Mutational analysis of an antibody Fv against a bacterial nucleotidyl transferase domain protein

The target is a bacterial polymerase nucleotidyl transferase domain-containing protein.

Target sequence: MLTSFTQGEKMKKTLKQNVLAKLHALKPELAARYRVKGMELFGSVSRDEQHGKSDIDLLVEFSENADMFDLVGLGLFLEERLHRKVDVIPKKALRAELQSAVLAEAIVV

Starting Fv: VH: QVQLVQSGAEVKKPGASVKVSCKASGYTSRYYYINWVRQAPGQGLEWMGDISFNYDVTQYDKKFQGRVTMTRDTSISTAYMELSRLRSDDTAVYYCAREQAFTIMPDGMDVWGQGTTVTVSS VL: DIQMTQSPSFLSASVGDRVTITCRASQGISNNLAWYQQKPEKAPKRLIYAASTLASGVPSRFSGSGSGTEFTLTISSLQPEDFATYYCQQYYNSIRTFGQGTKLEIK

This is the structural model for those sequences.
Amino acid sequence: MLTSFTQGEKMKKTLKQNVLAKLHALKPELAARYRVKGMELFGSVSRDEQHGKSDIDLLVEFSENADMFDLVGLGLFLEERLHRKVDVIPKKALRAELQSAVLAEAIVV
Amino acid sequence: QVQLVQSGAEVKKPGASVKVSCKASGYTSRYYYINWVRQAPGQGLEWMGDISFNYDVTQYDKKFQGRVTMTRDTSISTAYMELSRLRSDDTAVYYCAREQAFTIMPDGMDVWGQGTTVTVSS
Amino acid sequence: DIQMTQSPSFLSASVGDRVTITCRASQGISNNLAWYQQKPEKAPKRLIYAASTLASGVPSRFSGSGSGTEFTLTISSLQPEDFATYYCQQYYNSIRTFGQGTKLEIK
Repeated sequence: MLTSFTQGEKMKKTLKQNVLAKLHALKPELAARYRVKGMELFGSVSRDEQHGKSDIDLLVEFSENADMFDLVGLGLFLEERLHRKVDVIPKKALRAELQSAVLAEAIVV
Repeated sequence: QVQLVQSGAEVKKPGASVKVSCKASGYTSRYYYINWVRQAPGQGLEWMGDISFNYDVTQYDKKFQGRVTMTRDTSISTAYMELSRLRSDDTAVYYCAREQAFTIMPDGMDVWGQGTTVTVSS
Repeated sequence: DIQMTQSPSFLSASVGDRVTITCRASQGISNNLAWYQQKPEKAPKRLIYAASTLASGVPSRFSGSGSGTEFTLTISSLQPEDFATYYCQQYYNSIRTFGQGTKLEIK
């Protein structure tokens, strides 16, 4: 407890901050290679509730010509770059009744 | 490999409430709904509502709105359905059923509990 | 609410027969339809999802077809264990609804 508290006080960059910075830098390549129009970070990392090797959860809006290979490819590419499992959720797959809850915690990249 | 195990049978009087539990065990996906479905003797399946286990968001069929409450306790992987102001026509078997969330290919209710018989009689 | 109507409500058939059960939705639901089998005093078991995808462990004599508003469950050669009640169910919107069921009895 004391060690964790002391490290927090040293103004350390959070996992959330690091993930957002890396994703932002990758945006042009993701758009070009995987038909990504937009993405939002959600889940435990967006809430700063991650532990150990928590998955990174992304809501992704794809262009109309995207397919399953873009989805799978995006997940694998990001896992390689972020060194953590990345769950890519197409924004179209988000059921309407969960939109408020998920989007309330989501962070636009 | 995923199992849903429900609490035991209940006998209730009209006007009372019943709370049925549904515990998930085994490997489960990260995001899922628990649906509650009932079946009166000799009748078909009737959807009552669901709860998103991870976000605690509920949807109820309008027939049960105001009498049903669905909750969950993530620490013990258990969902609950409580039905209040019971009537004799609430006599039924009550099932919980899992449905995966956040999937491109939604696949319906893939795992069902064994059912809980609730008898409402004077 | 999306209403689901099954036809027929009762069906009498012999072992070896080919049977067809239909399900009609009150509005388009794309392929968001599942079929369940229920035997007496047992929980339902999913047979088909996405209108035509066979669930794991379900015998290949079961098949599903259709999209939009009309859907069909077919059993190509009835076996003794297939005598049960069958339900369709839509999951197109947040409110799920079941068909009224089709009881398949031995002739």

The site combines an acidic cluster (D55, D57, D87), a hydrophobic patch (F42, I89, L94, L98) and a largely helical stretch bearing R95, E97 and E105. Target residues carry no prefix, while H: and L: mark the antibody's heavy and light chains, each numbered sequentially. All structures and changes in binding described here are computed by a model, not measured. The starting Fv is the first lead.

1. H:V57P + L:R96A sharply lowers predicted affinity. In the lead, H:V57 of CDR-H2 rests on E97 and L98, and L:R96 of CDR-L3 lies near the like-charged R95. The mutant cannot be placed reliably, but proline may distort its loop enough to outweigh any relief of repulsion.

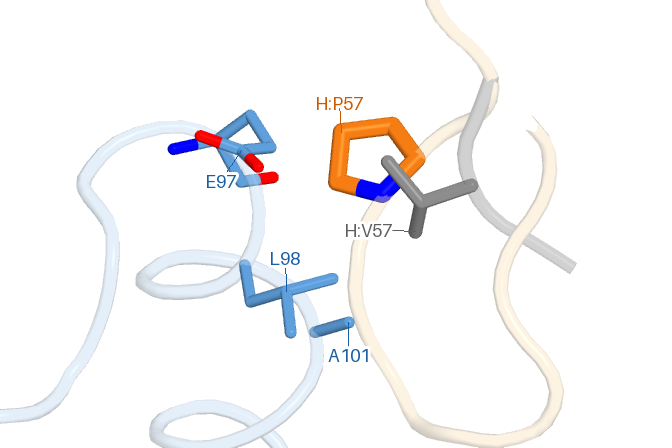
H:V57P overlaid on the earlier pose, with the old side chain gray, the new one orange and target residues E97, L98 and A101 blue. In every panel, a dashed line is a polar contact in that particular model; the text goes by what most predictions agree on, which may be fewer bonds.

2. With H:Y55K + H:T103M, the modelled interaction gets much weaker. H:Y55 lies against A101, V102 and E105 and hydrogen-bonds to E105, whereas H:T103 only grazes A93. No dependable pose emerges. Lysine could pair with E105, but would probably cover the helix less well than a ring.

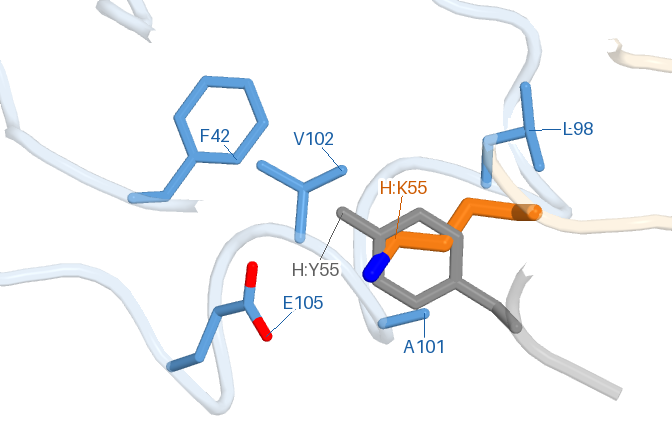
H:Y55K beside A101, V102 and E105.

3. H:Y55H + H:E99Y causes a large fall in predicted affinity. Histidine keeps a ring at H:55 but has less reach toward E105, while tyrosine replaces a CDR-H3 acid at the edge of R95. With the mutant's placement uncertain, either could be responsible.

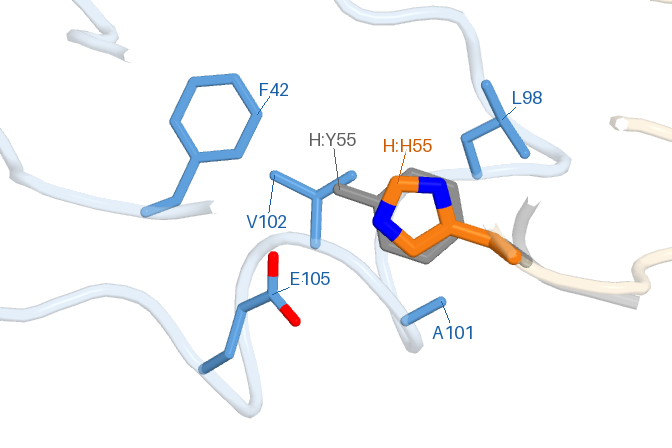
H:Y55H with L98, A101, V102 and E105.

4. Predicted affinity falls with H:Q59Y + H:E99Q + L:R96Y. H:Q59 normally leans on E97, and the other two positions lie near R95. The new contacts are unresolved, though two added rings might crowd this polar region.

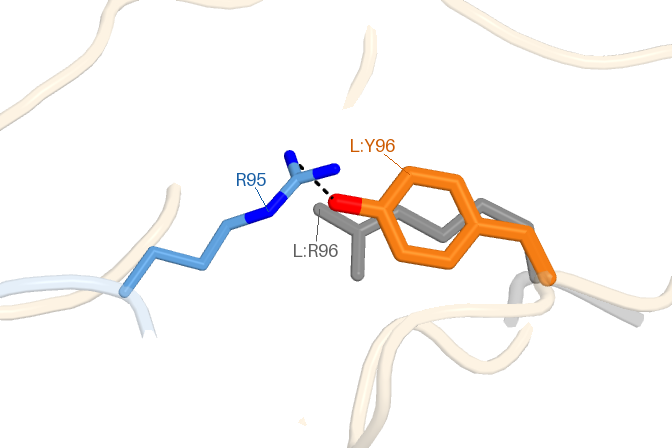
L:R96Y next to R95.

5. H:Y33I + H:F102V + H:I104F weakens the modelled interaction. H:Y33 of CDR-H1 hydrogen-bonds to R95 and touches L98. In CDR-H3, H:F102 sits in the hydrophobic patch and H:I104 meets M68 and L71. The mutant has no trustworthy pose, but a ring at H:104 seems not to compensate for the two removed.

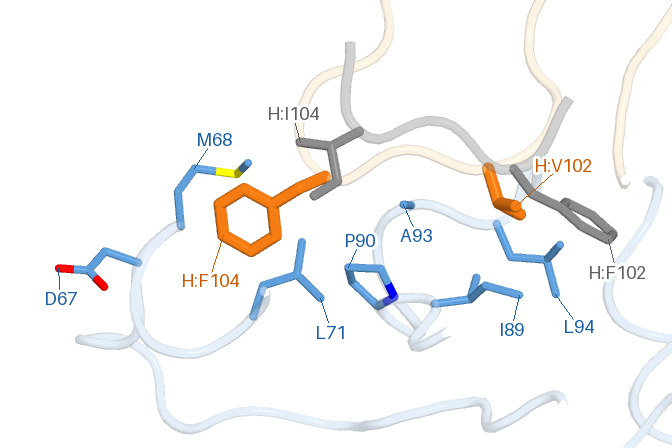
H:I104F and H:F102V with M68, L71, I89 and L94.

6. For H:Y31N + H:Y33Q, predicted affinity drops steeply. These CDR-H1 tyrosines both pack and hydrogen-bond, H:Y31 with D57 and H:Y33 with R95. Amides can also form hydrogen bonds but lack the broad ring surface, a plausible cost that the uncertain pose cannot confirm.

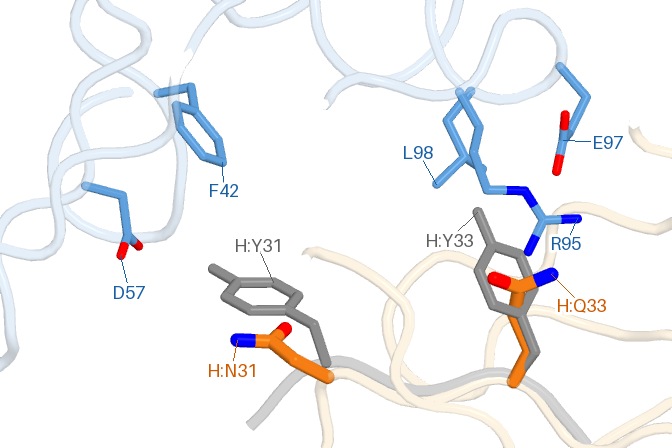
H:Y31N and H:Y33Q overlaid on the earlier pose, near D57, R95 and L98.

7. H:R30K + H:F53M + H:M105P raises predicted affinity and becomes the current lead. In CDR-H1, lysine keeps all three salt bridges to the acidic cluster but gives up packing against D55. Neither H:53 nor H:105 makes a persistent contact, before or after. Elsewhere, H:Y33 gains packing with E97, H:Y55 with L98 and H:I104 with A93, while H:V57 leaves E97 and R95 loses its bonds to H:Y33 and H:D50. The loops may have resettled, but no single mutation can be credited.

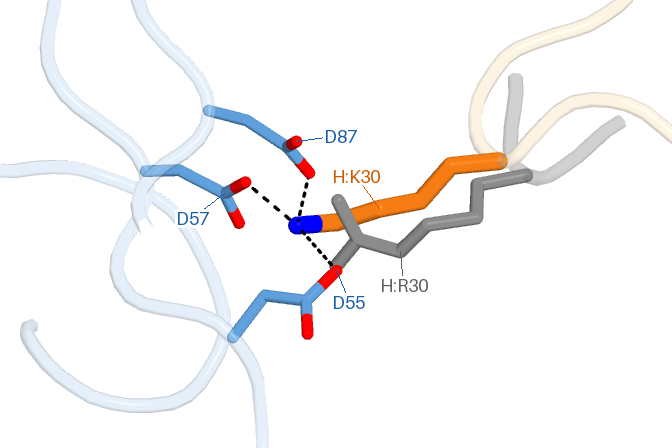
H:R30K facing D55, D57 and D87.

8. The modelled interaction becomes far weaker with H:Y33I + H:Y55M + H:E99N. In the current lead, the tyrosines hydrogen-bond to E97 and E105 respectively, and H:E99 forms a salt bridge with R95. The mutant's geometry is unclear, but its side chains lack the hydroxyls and the charge behind those bonds.

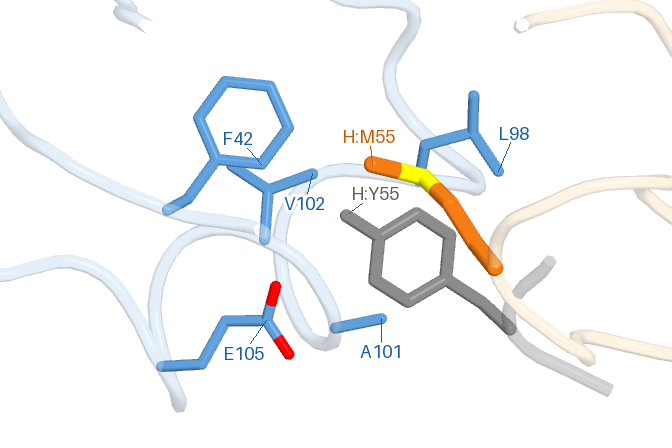
H:Y55M beside L98, A101, V102 and E105.

9. With H:D56N + H:I104V + L:N93S, the modelled interaction gets stronger, and all three mutations are carried forward. The smaller valine keeps P90 but no longer packs against A93, and H:F102 regains contact with F42. H:56 and L:93 have no stable partner in either design. Trimming H:104 may help CDR-H3 settle, or losing a negative charge may suit this acid-rich site.

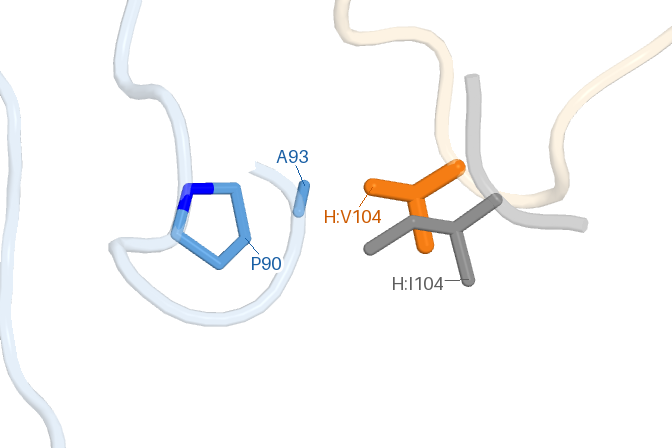
H:I104V with P90 and A93.

10. H:Y33R + H:D50E + H:V104D greatly reduces predicted affinity. H:Y33 engages E97 and L98, H:V104 rests on P90, and H:D50 has no lasting contact. No reliable pose is found, but placing charges against nonpolar L98 and P90 is likely to be costly.

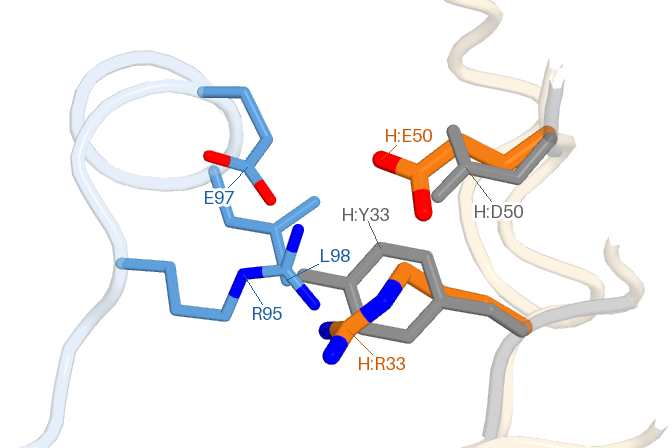
H:Y33R and H:D50E overlaid on the earlier pose, with R95, E97 and L98.

11. H:Y31W + H:V57H + L:S94Y makes the modelled interaction much weaker. In the lead, H:Y31 contacts F42 and D57, H:V57 meets L98, and L:S94 hydrogen-bonds to E97. Every replacement is larger, which suggests crowding, although the new contacts cannot be established.

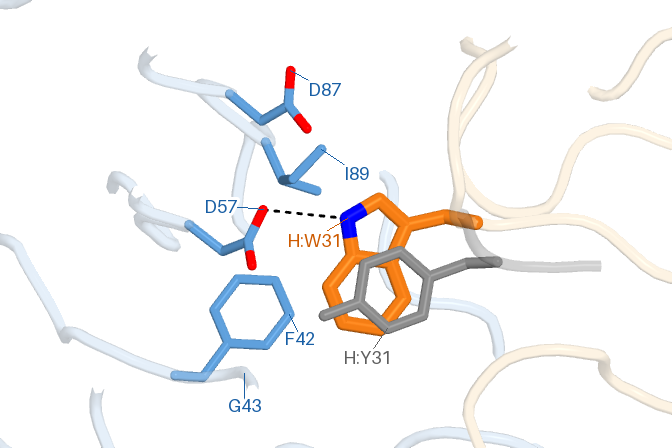
H:Y31W near F42, D57, D87 and I89.

12. Predicted affinity declines with H:K30Q + H:D50S + H:V57T. Neutral glutamine loses the salt bridge to D57 and merely brushes S44, threonine loosens the packing on L98, and H:50 remains unengaged. H:Y31 trades F42 for a hydrogen bond to the S44 backbone, H:V104 leaves P90, and L:S94 loses its bond to E97. The charge at H:30 and the nonpolar surface at H:57 may both matter.

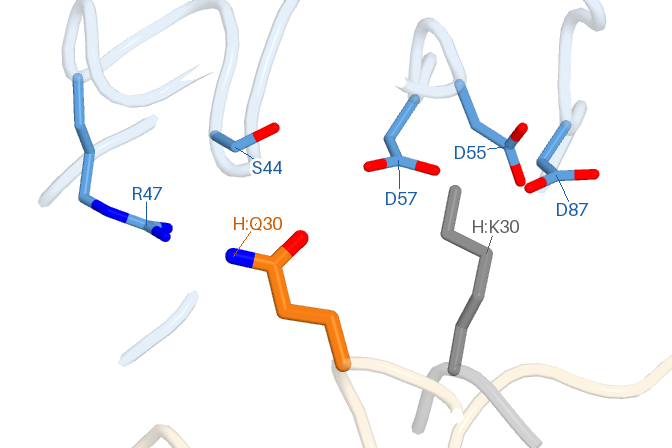
H:K30Q with S44, D55, D57 and D87.

13. H:K30R + H:N56D, which restores two starting residues, gives a weaker modelled interaction. Lysine now bridges only to D57, whereas arginine reaches all three acids and lies against D55. H:56 still has no regular partner, and H:Y31 loses F42. That lost packing, or the restored negative charge, may outweigh the extra salt bridges.

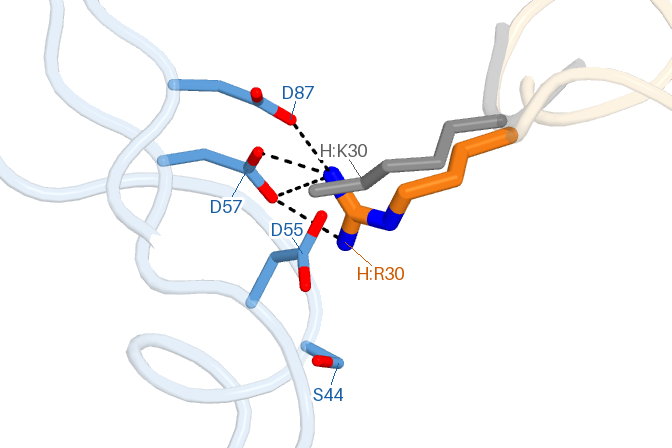
H:K30R beside D55, D57 and D87.

14. With H:S52N + L:S94F + L:R96D, predicted affinity falls sharply. Asparagine sits more closely against L98 than serine did, H:V57 gains E97, and aspartate removes the like charge near R95 without finding a partner. Phenylalanine still touches E97 but cannot hydrogen-bond to it. Covering that carboxylate without a donor may be costly, though the contacts explain so large a fall only in part.

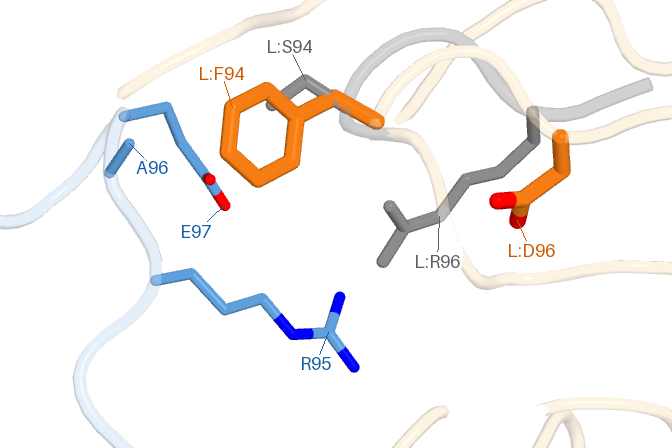
L:S94F and L:R96D with R95, A96 and E97.

15. Predicted affinity rises with H:S29G + H:S52A, making this mutant the current lead. H:29 stays out of steady contact, and alanine, like serine, only skims L98. L:S93 gains a backbone hydrogen bond to R95, while H:E99 loses its salt bridge there. Glycine may relax CDR-H1, or a methyl may suit the neighbouring leucine better than a hydroxyl. The contacts do not settle the cause.

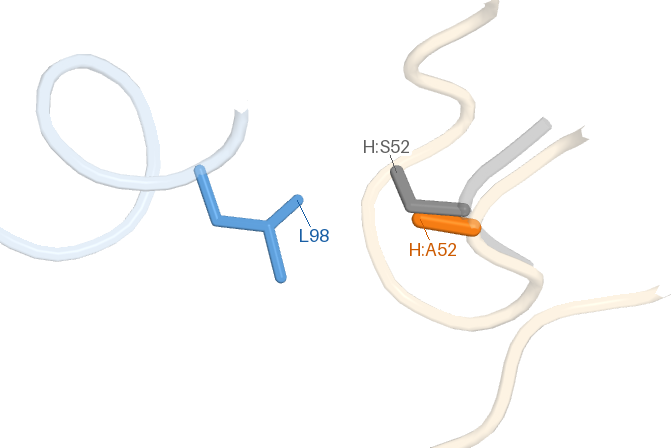
H:S52A next to L98.

16. H:F102I + L:S93D leaves the modelled interaction far weaker. H:F102 spans F42, I89, L94 and L98, a surface that isoleucine probably cannot fill. The bond from L:S93 to R95 involves the backbone, so an acidic side chain need not improve it. The mutant's own pose remains uncertain.

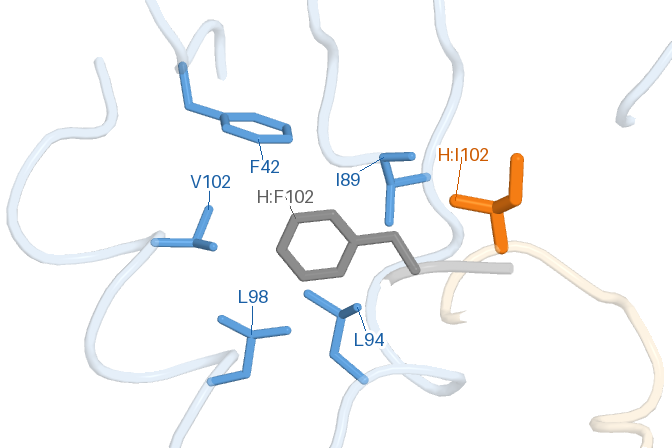
H:F102I among F42, I89, L94 and L98.

17. H:A52D + H:M53F + H:D107S brings a steep loss of predicted affinity. Aspartate presses against L98, which alanine only approached, and the other two positions stay without firm contacts. H:Y33 switches its hydrogen bond from E97 to R95, H:D50 pairs with R95, H:V57 gains E97, and L:Y91 loses its backbone bond to R95. A carboxylate against leucine is a likely, though not isolated, cause.

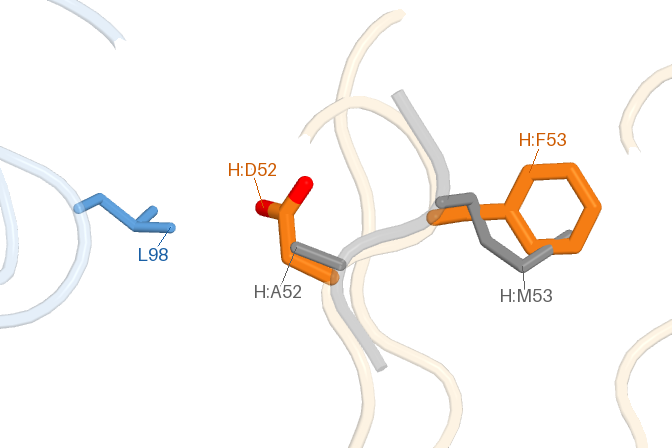
H:A52D and H:M53F near L98.

18. The modelled interaction weakens with H:Y33W + H:V57I + L:Y92T. Tryptophan preserves packing against R95, E97 and L98 but loses the hydrogen bond to E97. Isoleucine meets L98 more loosely than valine, and threonine gives up a faint contact with R95. R95 exchanges its backbone bonds with L:Y91 and L:S93 for salt bridges with H:D50 and H:E99, and L:R96 loses its salt bridge to E97. The new ion pairs apparently do not repay these losses.

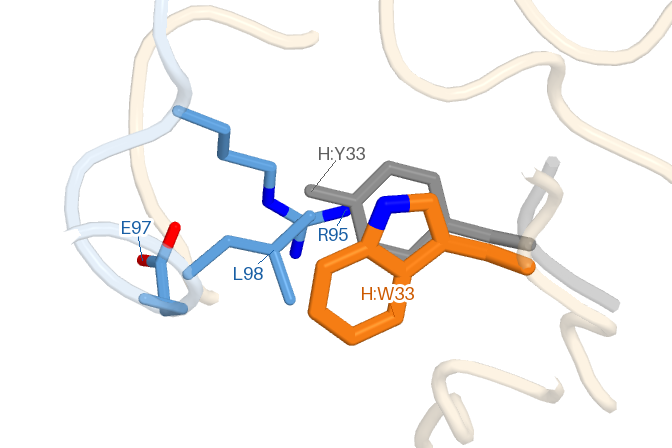
H:Y33W with R95, E97 and L98.

The best design overall is mutant 15, which carries H:S29G + H:R30K + H:S52A + H:F53M + H:D56N + H:I104V + H:M105P + L:N93S. Its predicted affinity is far above that of the starting Fv, and its interface is modelled with moderate confidence.

Final Fv: VH: QVQLVQSGAEVKKPGASVKVSCKASGYTGKYYYINWVRQAPGQGLEWMGDIAMNYNVTQYDKKFQGRVTMTRDTSISTAYMELSRLRSDDTAVYYCAREQAFTVPPDGMDVWGQGTTVTVSS VL: DIQMTQSPSFLSASVGDRVTITCRASQGISNNLAWYQQKPEKAPKRLIYAASTLASGVPSRFSGSGSGTEFTLTISSLQPEDFATYYCQQYYSSIRTFGQGTKLEIK

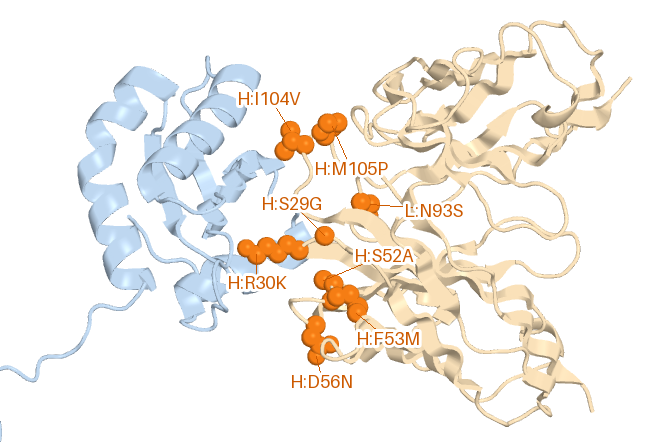
The final complex, with the target pale blue, the binder pale orange and side chains that differ from the start as orange spheres.

The predictions favor an interface carried by heavy-chain aromatics: phenylalanine at H:102 in the hydrophobic patch, and tyrosines at H:31, H:33 and H:55 that pack while hydrogen-bonding to D57, E97 and E105 respectively. Around them, they favor lysine at H:30 facing D57 and compact nonpolar residues at H:52 and H:57 beside L98 and at H:104 on P90. CDR-L3 adds backbone bonds to R95 and holds E97 through L:S94 and L:R96, and every mutant replacing that arginine fares worse despite its nearness to R95. Because the mutations come in groups, these preferences remain inferences. The changes to avoid appear to be replacing the core aromatics, setting charges against L98 or P90, and adding bulk around E97.